# A nanobody against pyridoxamine 5'-phosphate oxidase

The starting nanobody sat across a helix and a neighboring strand and loop of pyridoxamine 5'-phosphate oxidase from Streptomyces regalis. All structures and binding effects described here were computed, not measured in a laboratory.

Target sequence, possibly one domain of the enzyme: MVELSRVEALDLLGTVQLGRVAFTDQALPAIRPVNHLVVEGDIIVRTHGGSALLGRALLSEVVAYEADEIDPVTRTGWSVLVTGTATRVADAAELARYQGLLTPWIEAEMGQVVRIRPEIVSGYRLVRKSVSGVPSP

Starting nanobody: QVQLVESGGGLVQAGGSLRLSCAASGFPFDLYYMYWYRQAPGKEREWVAAIISRDGSTEYADSVKGRFTISRDNAKNTVYLQMNSLKPEDTAVYYCYVPIAGAYWGQGTQVTVSA

Structure prediction before any mutation:
Amino acid sequence: MVELSRVEALDLLGTVQLGRVAFTDQALPAIRPVNHLVVEGDIIVRTHGGSALLGRALLSEVVAYEADEIDPVTRTGWSVLVTGTATRVADAAELARYQGLLTPWIEAEMGQVVRIRPEIVSGYRLVRKSVSGVPSP
Amino acid sequence: QVQLVESGGGLVQAGGSLRLSCAASGFPFDLYYMYWYRQAPGKEREWVAAIISRDGSTEYADSVKGRFTISRDNAKNTVYLQMNSLKPEDTAVYYCYVPIAGAYWGQGTQVTVSA
Repeated sequence: MVELSRVEALDLLGTVQLGRVAFTDQALPAIRPVNHLVVEGDIIVRTHGGSALLGRALLSEVVAYEADEIDPVTRTGWSVLVTGTATRVADAAELARYQGLLTPWIEAEMGQVVRIRPEIVSGYRLVRKSVSGVPSP
Repeated sequence: QVQLVESGGGLVQAGGSLRLSCAASGFPFDLYYMYWYRQAPGKEREWVAAIISRDGSTEYADSVKGRFTISRDNAKNTVYLQMNSLKPEDTAVYYCYVPIAGAYWGQGTQVTVSA
């Protein structure tokens, strides 16, 4: 395993659109799959007005964000973990810009944008060392 | 659609300098990190430098620190790589790159450093 620098981790995070946000909801852990972009080094997520993620962002809570791309046959790839403050994007011009960047889907359902500032960034690349092939599922 | 076009490559003697340019279009340039990668023949593509969108913060691979400088001009949607004190080991195809829900690469520009 090779550790990623912050620049490399944010690069890799930006190459995929699917990740998962983790937060505490009423003292219990919660994990939600979400689609994201990396914009100006921040993680940008569209969500709907009733989502638990938006609730955390309205309180400016710290969350974790993870994305990866791992080939299950070769067991090579990467994983990135971000810990940072989630906030709601409230500025109308900023909101409209971010909504326009995300891939097309029904906008009426996903009109809110949450920003996660990467305060702690870590990640690793899985490289082939002495690994024998393991049969795929 | 995202387009990245590199220019400025060529042949240069060791110790010389070269400036690469990358013209970007099809995305809001001022919102994204921009990167340079390079690939020597028979080797994997490797990261060279990165520049953050607005504040201009830069990062470099150890092999080029102190010799290469990345910069950007948001008015022209262009990123630059100033390469000084060039070595034969810097010979490669240099690629401009941006990660926007996928990996977007330019076609590359050849840099050849002769001994």

Numbering is sequential along each chain, with no antibody scheme applied. Binder Tyr35, Tyr37 and Tyr97 hydrogen-bonded to the target's helical Asp11, while the CDR3 backbone paired with target Gly14 and Thr15. CDR1 lay over the target's Val39 to Gly41, and binder Arg54 formed a salt bridge with target Glu40. Each candidate was compared with the baseline, the best design up to that point.

## Around the rim of the three CDRs

Tyr32Phe + Tyr33Arg + Pro99Gln gave a far lower predicted affinity. The original residues had rested on target Val39, Glu40/Gly41 and Asp11/Gly14, respectively. The candidate had no reliable pose, and no single replacement could be blamed.

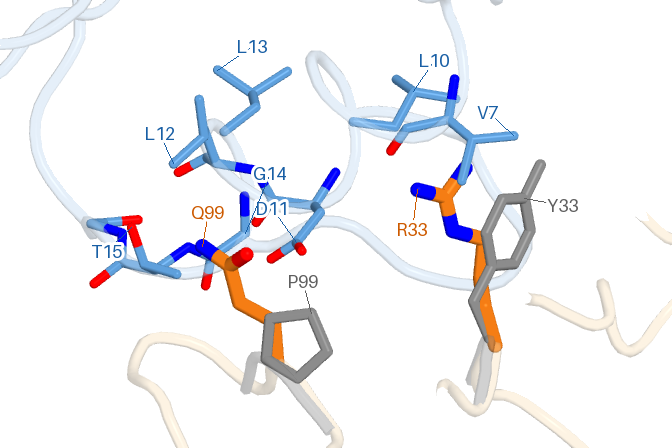
Pro99Gln and Tyr33Arg laid onto the earlier pose near target Asp11 and Gly14, with old side chains gray, new ones orange and target residues blue. In every panel, a dashed line is a polar contact in that particular model; only those that persist from model to model count as bonds in the text.

Ala101Lys made binding less likely, by the model. The alanine had touched target Gln17 and shared a backbone hydrogen bond with target Gly14. Lysine could in principle keep that bond, but its placement was too uncertain to explain the loss.

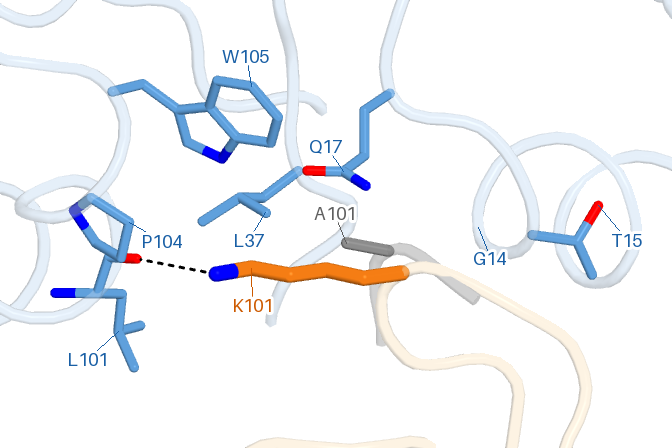
Ala101Lys near target Gly14, Gln17 and Leu37.

With Tyr35Trp, predicted affinity fell sharply. The tyrosine had packed against target Val7 and Asp11 and hydrogen-bonded to the Asp11 backbone. No dependable pose emerged; tryptophan, bulkier and lacking the hydroxyl, probably could not reproduce that fit.

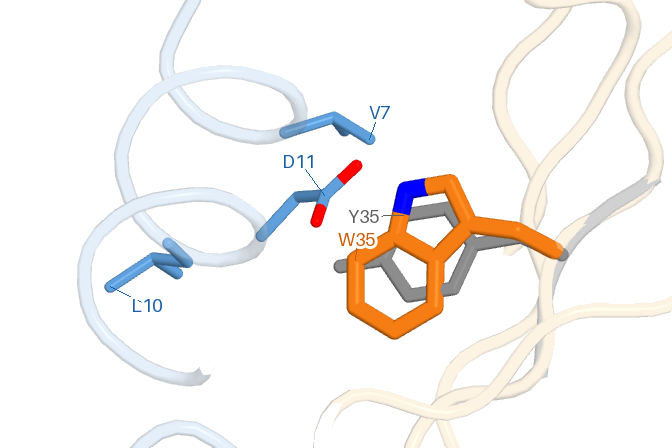
Tyr35Trp laid onto the earlier pose beside target Val7, Leu10 and Asp11.

Arg54Asn lowered predicted affinity. The arginine had both leaned on target Glu40 and paired with its charge. The new pose was uncertain, but a short, neutral asparagine could not have kept the salt bridge.

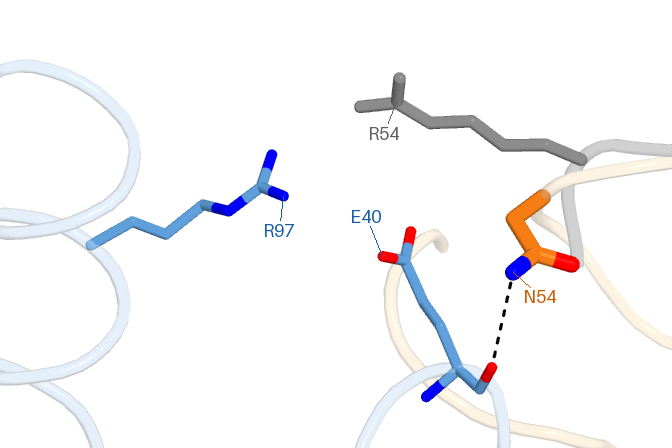
Arg54Asn near target Glu40 and Arg97.

The Asp30Lys candidate was much less likely to bind, by the model, and could not be placed reliably. The aspartate had only grazed target Glu40 and Arg97. Reversing its charge near that arginine may have turned attraction into repulsion.

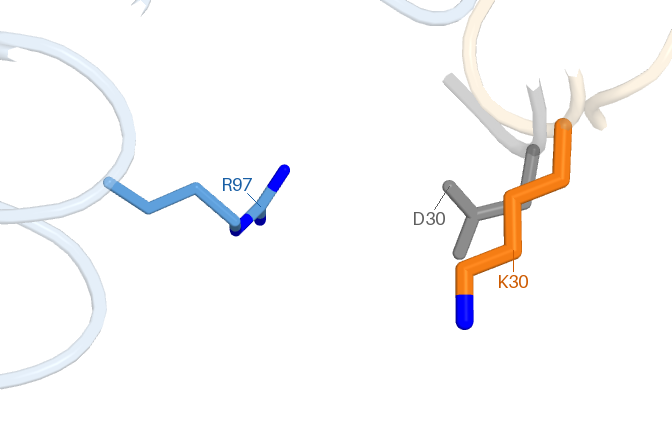
Asp30Lys beside target Arg97.

Tyr32Phe alone raised predicted affinity and became the baseline. The ring kept its contact with target Val39 and also reached target Leu101. Shedding the hydroxyl plausibly let it settle better against these nonpolar side chains.

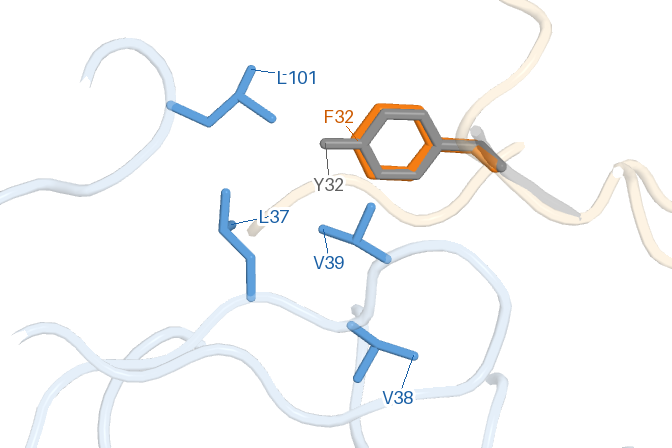
Tyr32Phe near target Val39 and Leu101.

Gly102Lys made binding more likely, by the model, and was carried forward. Glycine's backbone hydrogen bond to target Thr15 gave way to light contact with target Gly14 and Thr15, which hardly explained a gain. Elsewhere, binder Arg54 no longer sat close to the like-charged target Arg97, which may have helped.

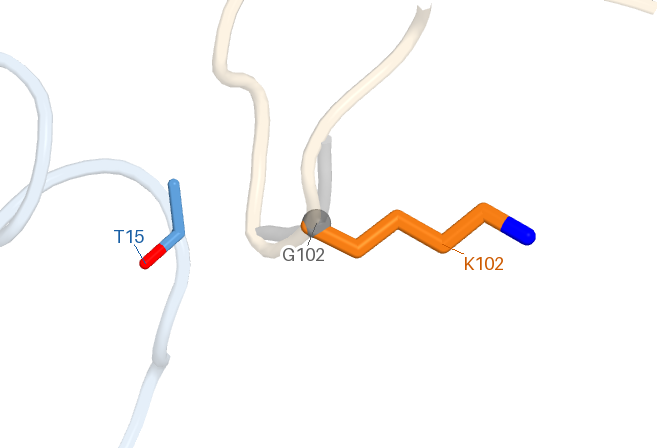
Gly102Lys beside target Thr15.

## The Asp11 helix and the Val39 strand

Predicted affinity was lower with Tyr33Phe. The ring still lay on target Glu40 and Gly41, but binder Leu31 lost its packing against target Val39. A small shift of CDR1 may have been responsible.

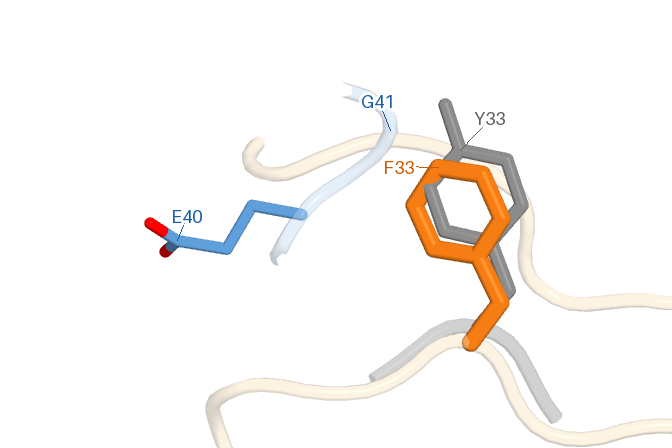
Tyr33Phe beside target Glu40 and Gly41.

Tyr97Arg had higher predicted affinity and joined the baseline. A hydrogen bond to target Asp11 became a salt bridge, with the packing preserved. Binder Tyr35 gained a hydrogen bond to the target's Val7 backbone, while binder Trp47 and Pro99 picked up contacts with target Glu8 and Asp11, respectively. Although binder Arg54 stopped packing on target Glu40, the new charge pair seemed to seat the nanobody more closely on the helix.

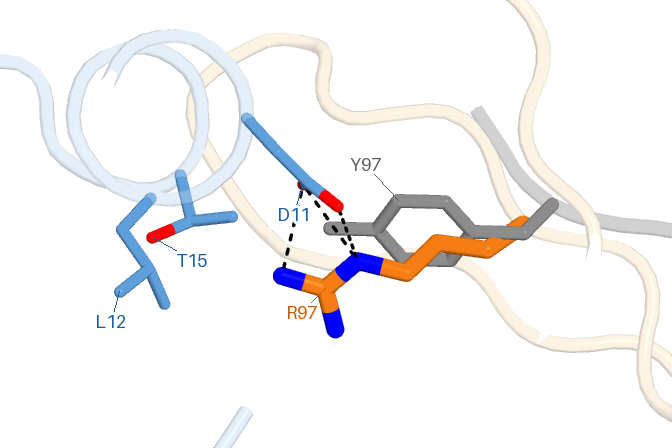
Tyr97Arg near target Asp11, Leu12 and Thr15.

Phe32Leu left the nanobody far less likely to bind, by the model. Phenylalanine had packed on target Val39, whereas the leucine candidate found no convincing pose. Nonpolar character alone was apparently insufficient, though the contacts did not show why.

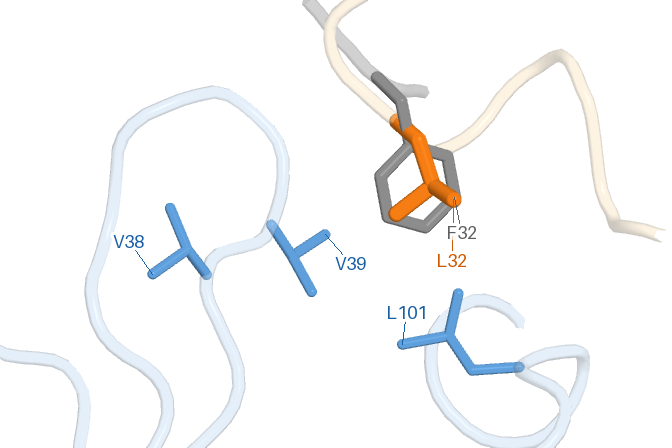
Phe32Leu near target Val38, Val39 and Leu101.

For Leu31His, predicted affinity was much lower. Histidine kept leucine's backbone hydrogen bond with target Glu40 and its packing on target Glu40 and Arg97, and even added hydrogen bonds to both. These may not have repaid the cost of stripping water from a polar ring.

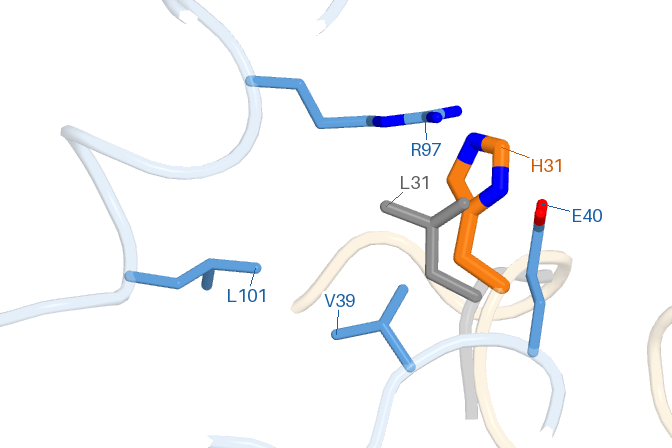
Leu31His among target Val39, Glu40, Arg97 and Leu101.

Leu31Pro + Arg97Gly + Lys102Met cut predicted affinity steeply and yielded no trustworthy pose. Proline lacks the backbone NH that may have bonded to target Glu40, glycine could not bridge to target Asp11, and methionine replaced a lysine that had only brushed the target. Their separate effects remained unknown.

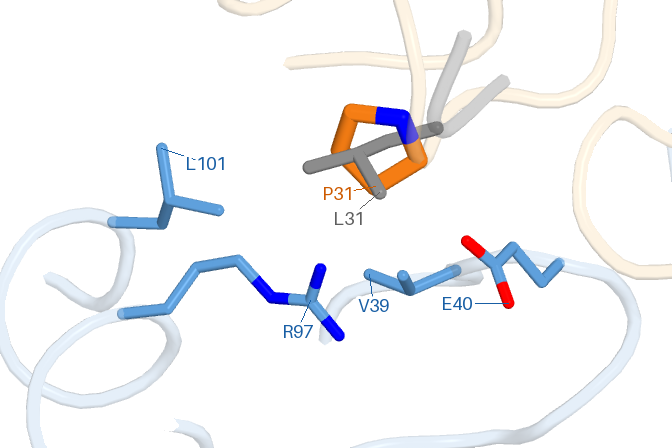
Leu31Pro near target Val39, Glu40 and Arg97.

Ala101Lys, tried on the current baseline, left predicted affinity about unchanged and was not kept. Lysine preserved the contacts with target Gly14 and Gln17, and added packing on target Leu37 and a hydrogen bond to the target's Leu101 backbone. The contrast with its earlier result suggested that its effect depended on the surrounding design.

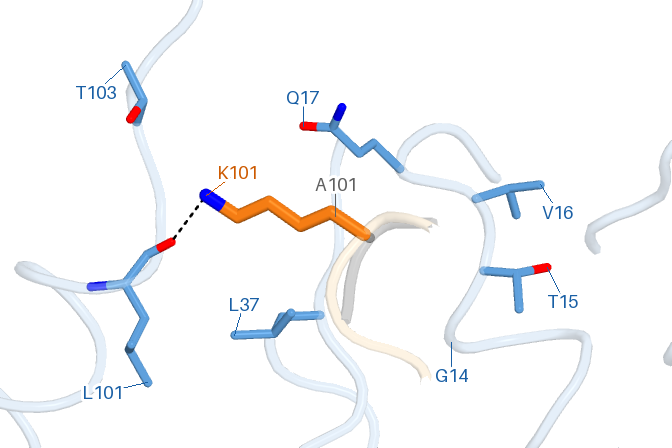
Ala101Lys near target Gly14, Gln17, Leu37 and Leu101.

By the model, Tyr35Arg was far less likely to bind. It formed a salt bridge with target Asp11, but gave up tyrosine's packing on target Val7 and its hydrogen bonds to the helix backbone. Binder Trp47 also left target Glu8, though binder Arg54 regained packing on target Glu40. As with tryptophan, the likely problem was losing tyrosine's particular fit.

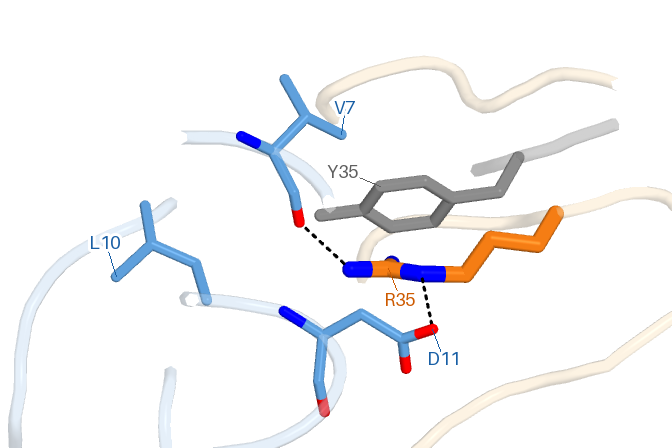
Tyr35Arg beside target Val7, Leu10 and Asp11.

## Across the helix and the Glu40 loop

Tyr35Arg + Pro99Tyr + Lys102Ser had far lower predicted affinity, with no well-defined pose. It removed the tyrosine on the helix, the proline on target Asp11 and Gly14, and the loosely contacting lysine. Tyr35Arg had been costly alone, so little could be learned about the other two.

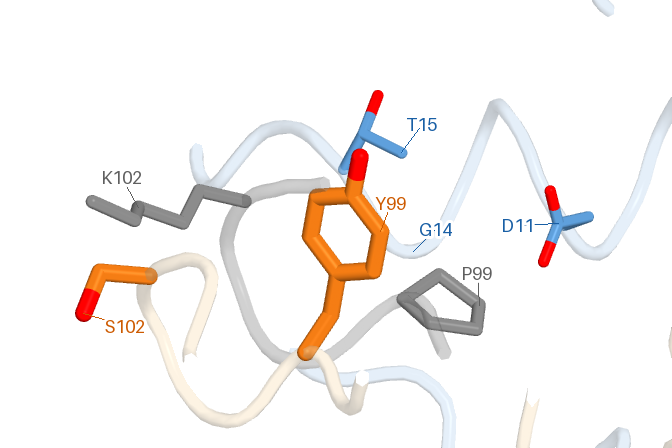
Pro99Tyr and Lys102Ser near target Asp11, Gly14 and Thr15.

Phe32Ser + Tyr33Met + Ala101Lys increased predicted affinity and became the baseline. Serine gave up the contact with target Val39 and made no lasting one of its own. Methionine kept target Gly41 and traded Glu40 for Leu10 and Val38, nonpolar residues suited to its flexible chain. Lysine again reached target Leu37 and Leu101, and binder Arg54 packed on target Glu40. Since Ala101Lys alone had been neutral, the CDR1 pair plausibly contributed, but neither of those replacements was isolated.

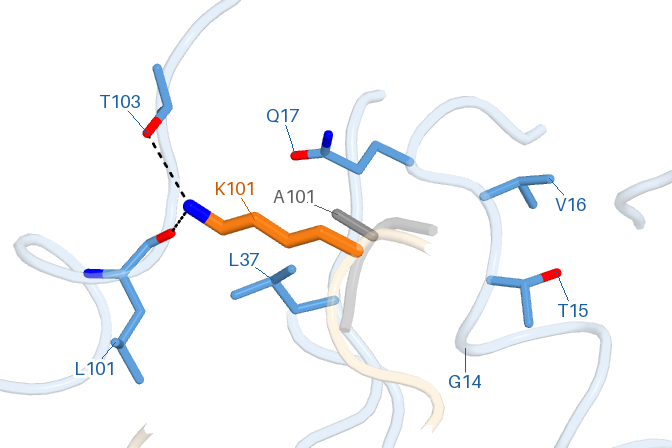
Ala101Lys near target Gln17, Leu37, Leu101 and Thr103.

Ile52Ala brought predicted affinity down. Isoleucine had packed on target Val7, while alanine made no stable target contact. Binder Met33 also lost target Leu10 and Val38, suggesting that the isoleucine had helped hold it in place.

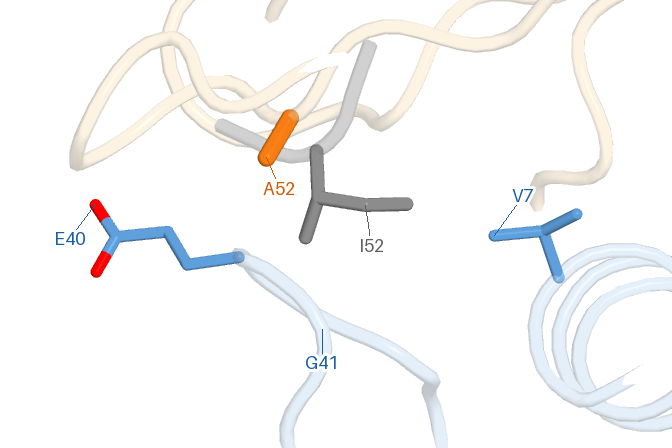
Ile52Ala near target Val7, Glu40 and Gly41.

## The assembled interface

The best design overall carried Tyr32Ser + Tyr33Met + Tyr97Arg + Ala101Lys + Gly102Lys relative to the start. Its predicted affinity was far higher, and its interface was modelled with confidence.

Final nanobody: QVQLVESGGGLVQAGGSLRLSCAASGFPFDLSMMYWYRQAPGKEREWVAAIISRDGSTEYADSVKGRFTISRDNAKNTVYLQMNSLKPEDTAVYYCRVPIKKAYWGQGTQVTVSA

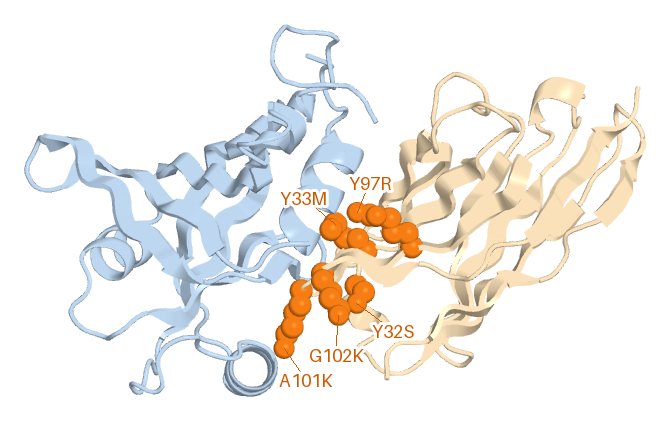
The final complex, with the target pale blue, the binder pale orange and side chains that differ from the start as orange spheres.

## What this target wants from a binder

On the helix, the predictions favored surrounding target Asp11 with a positive charge at binder position 97 and hydrogen-bonding tyrosines at 35 and 37. Target Val7 suited nonpolar cover from binder Tyr35, Trp47 and Ile52. In the best design, binder Met33 extended that packing to target Leu10 and Val38.

Around target Glu40 and Arg97, the predictions favored a nonpolar leucine at binder position 31 with its backbone hydrogen bond intact, a long positive side chain at 54 and an acid at 30. Binder Asp30 ended up salt-bridged to target Arg97, and binder Arg54 to target Glu40 and Glu94.

The edges were less clear-cut. Binder position 32 favored phenylalanine over tyrosine or leucine, yet accepted serine alongside Met33 and Lys101. Lysine was favored over glycine at 102, but showed no benefit on its own at 101.

The predictions argued against tryptophan or arginine at binder position 35, histidine at 31, lysine at 30, phenylalanine at 33, and the shorter alanine at 52 or asparagine at 54. They also discouraged trading a well-fitted side chain for an extra polar bond: a salt bridge to target Asp11 went with higher predicted affinity from position 97, where packing survived, and much lower from position 35, where the contact with target Val7 was lost.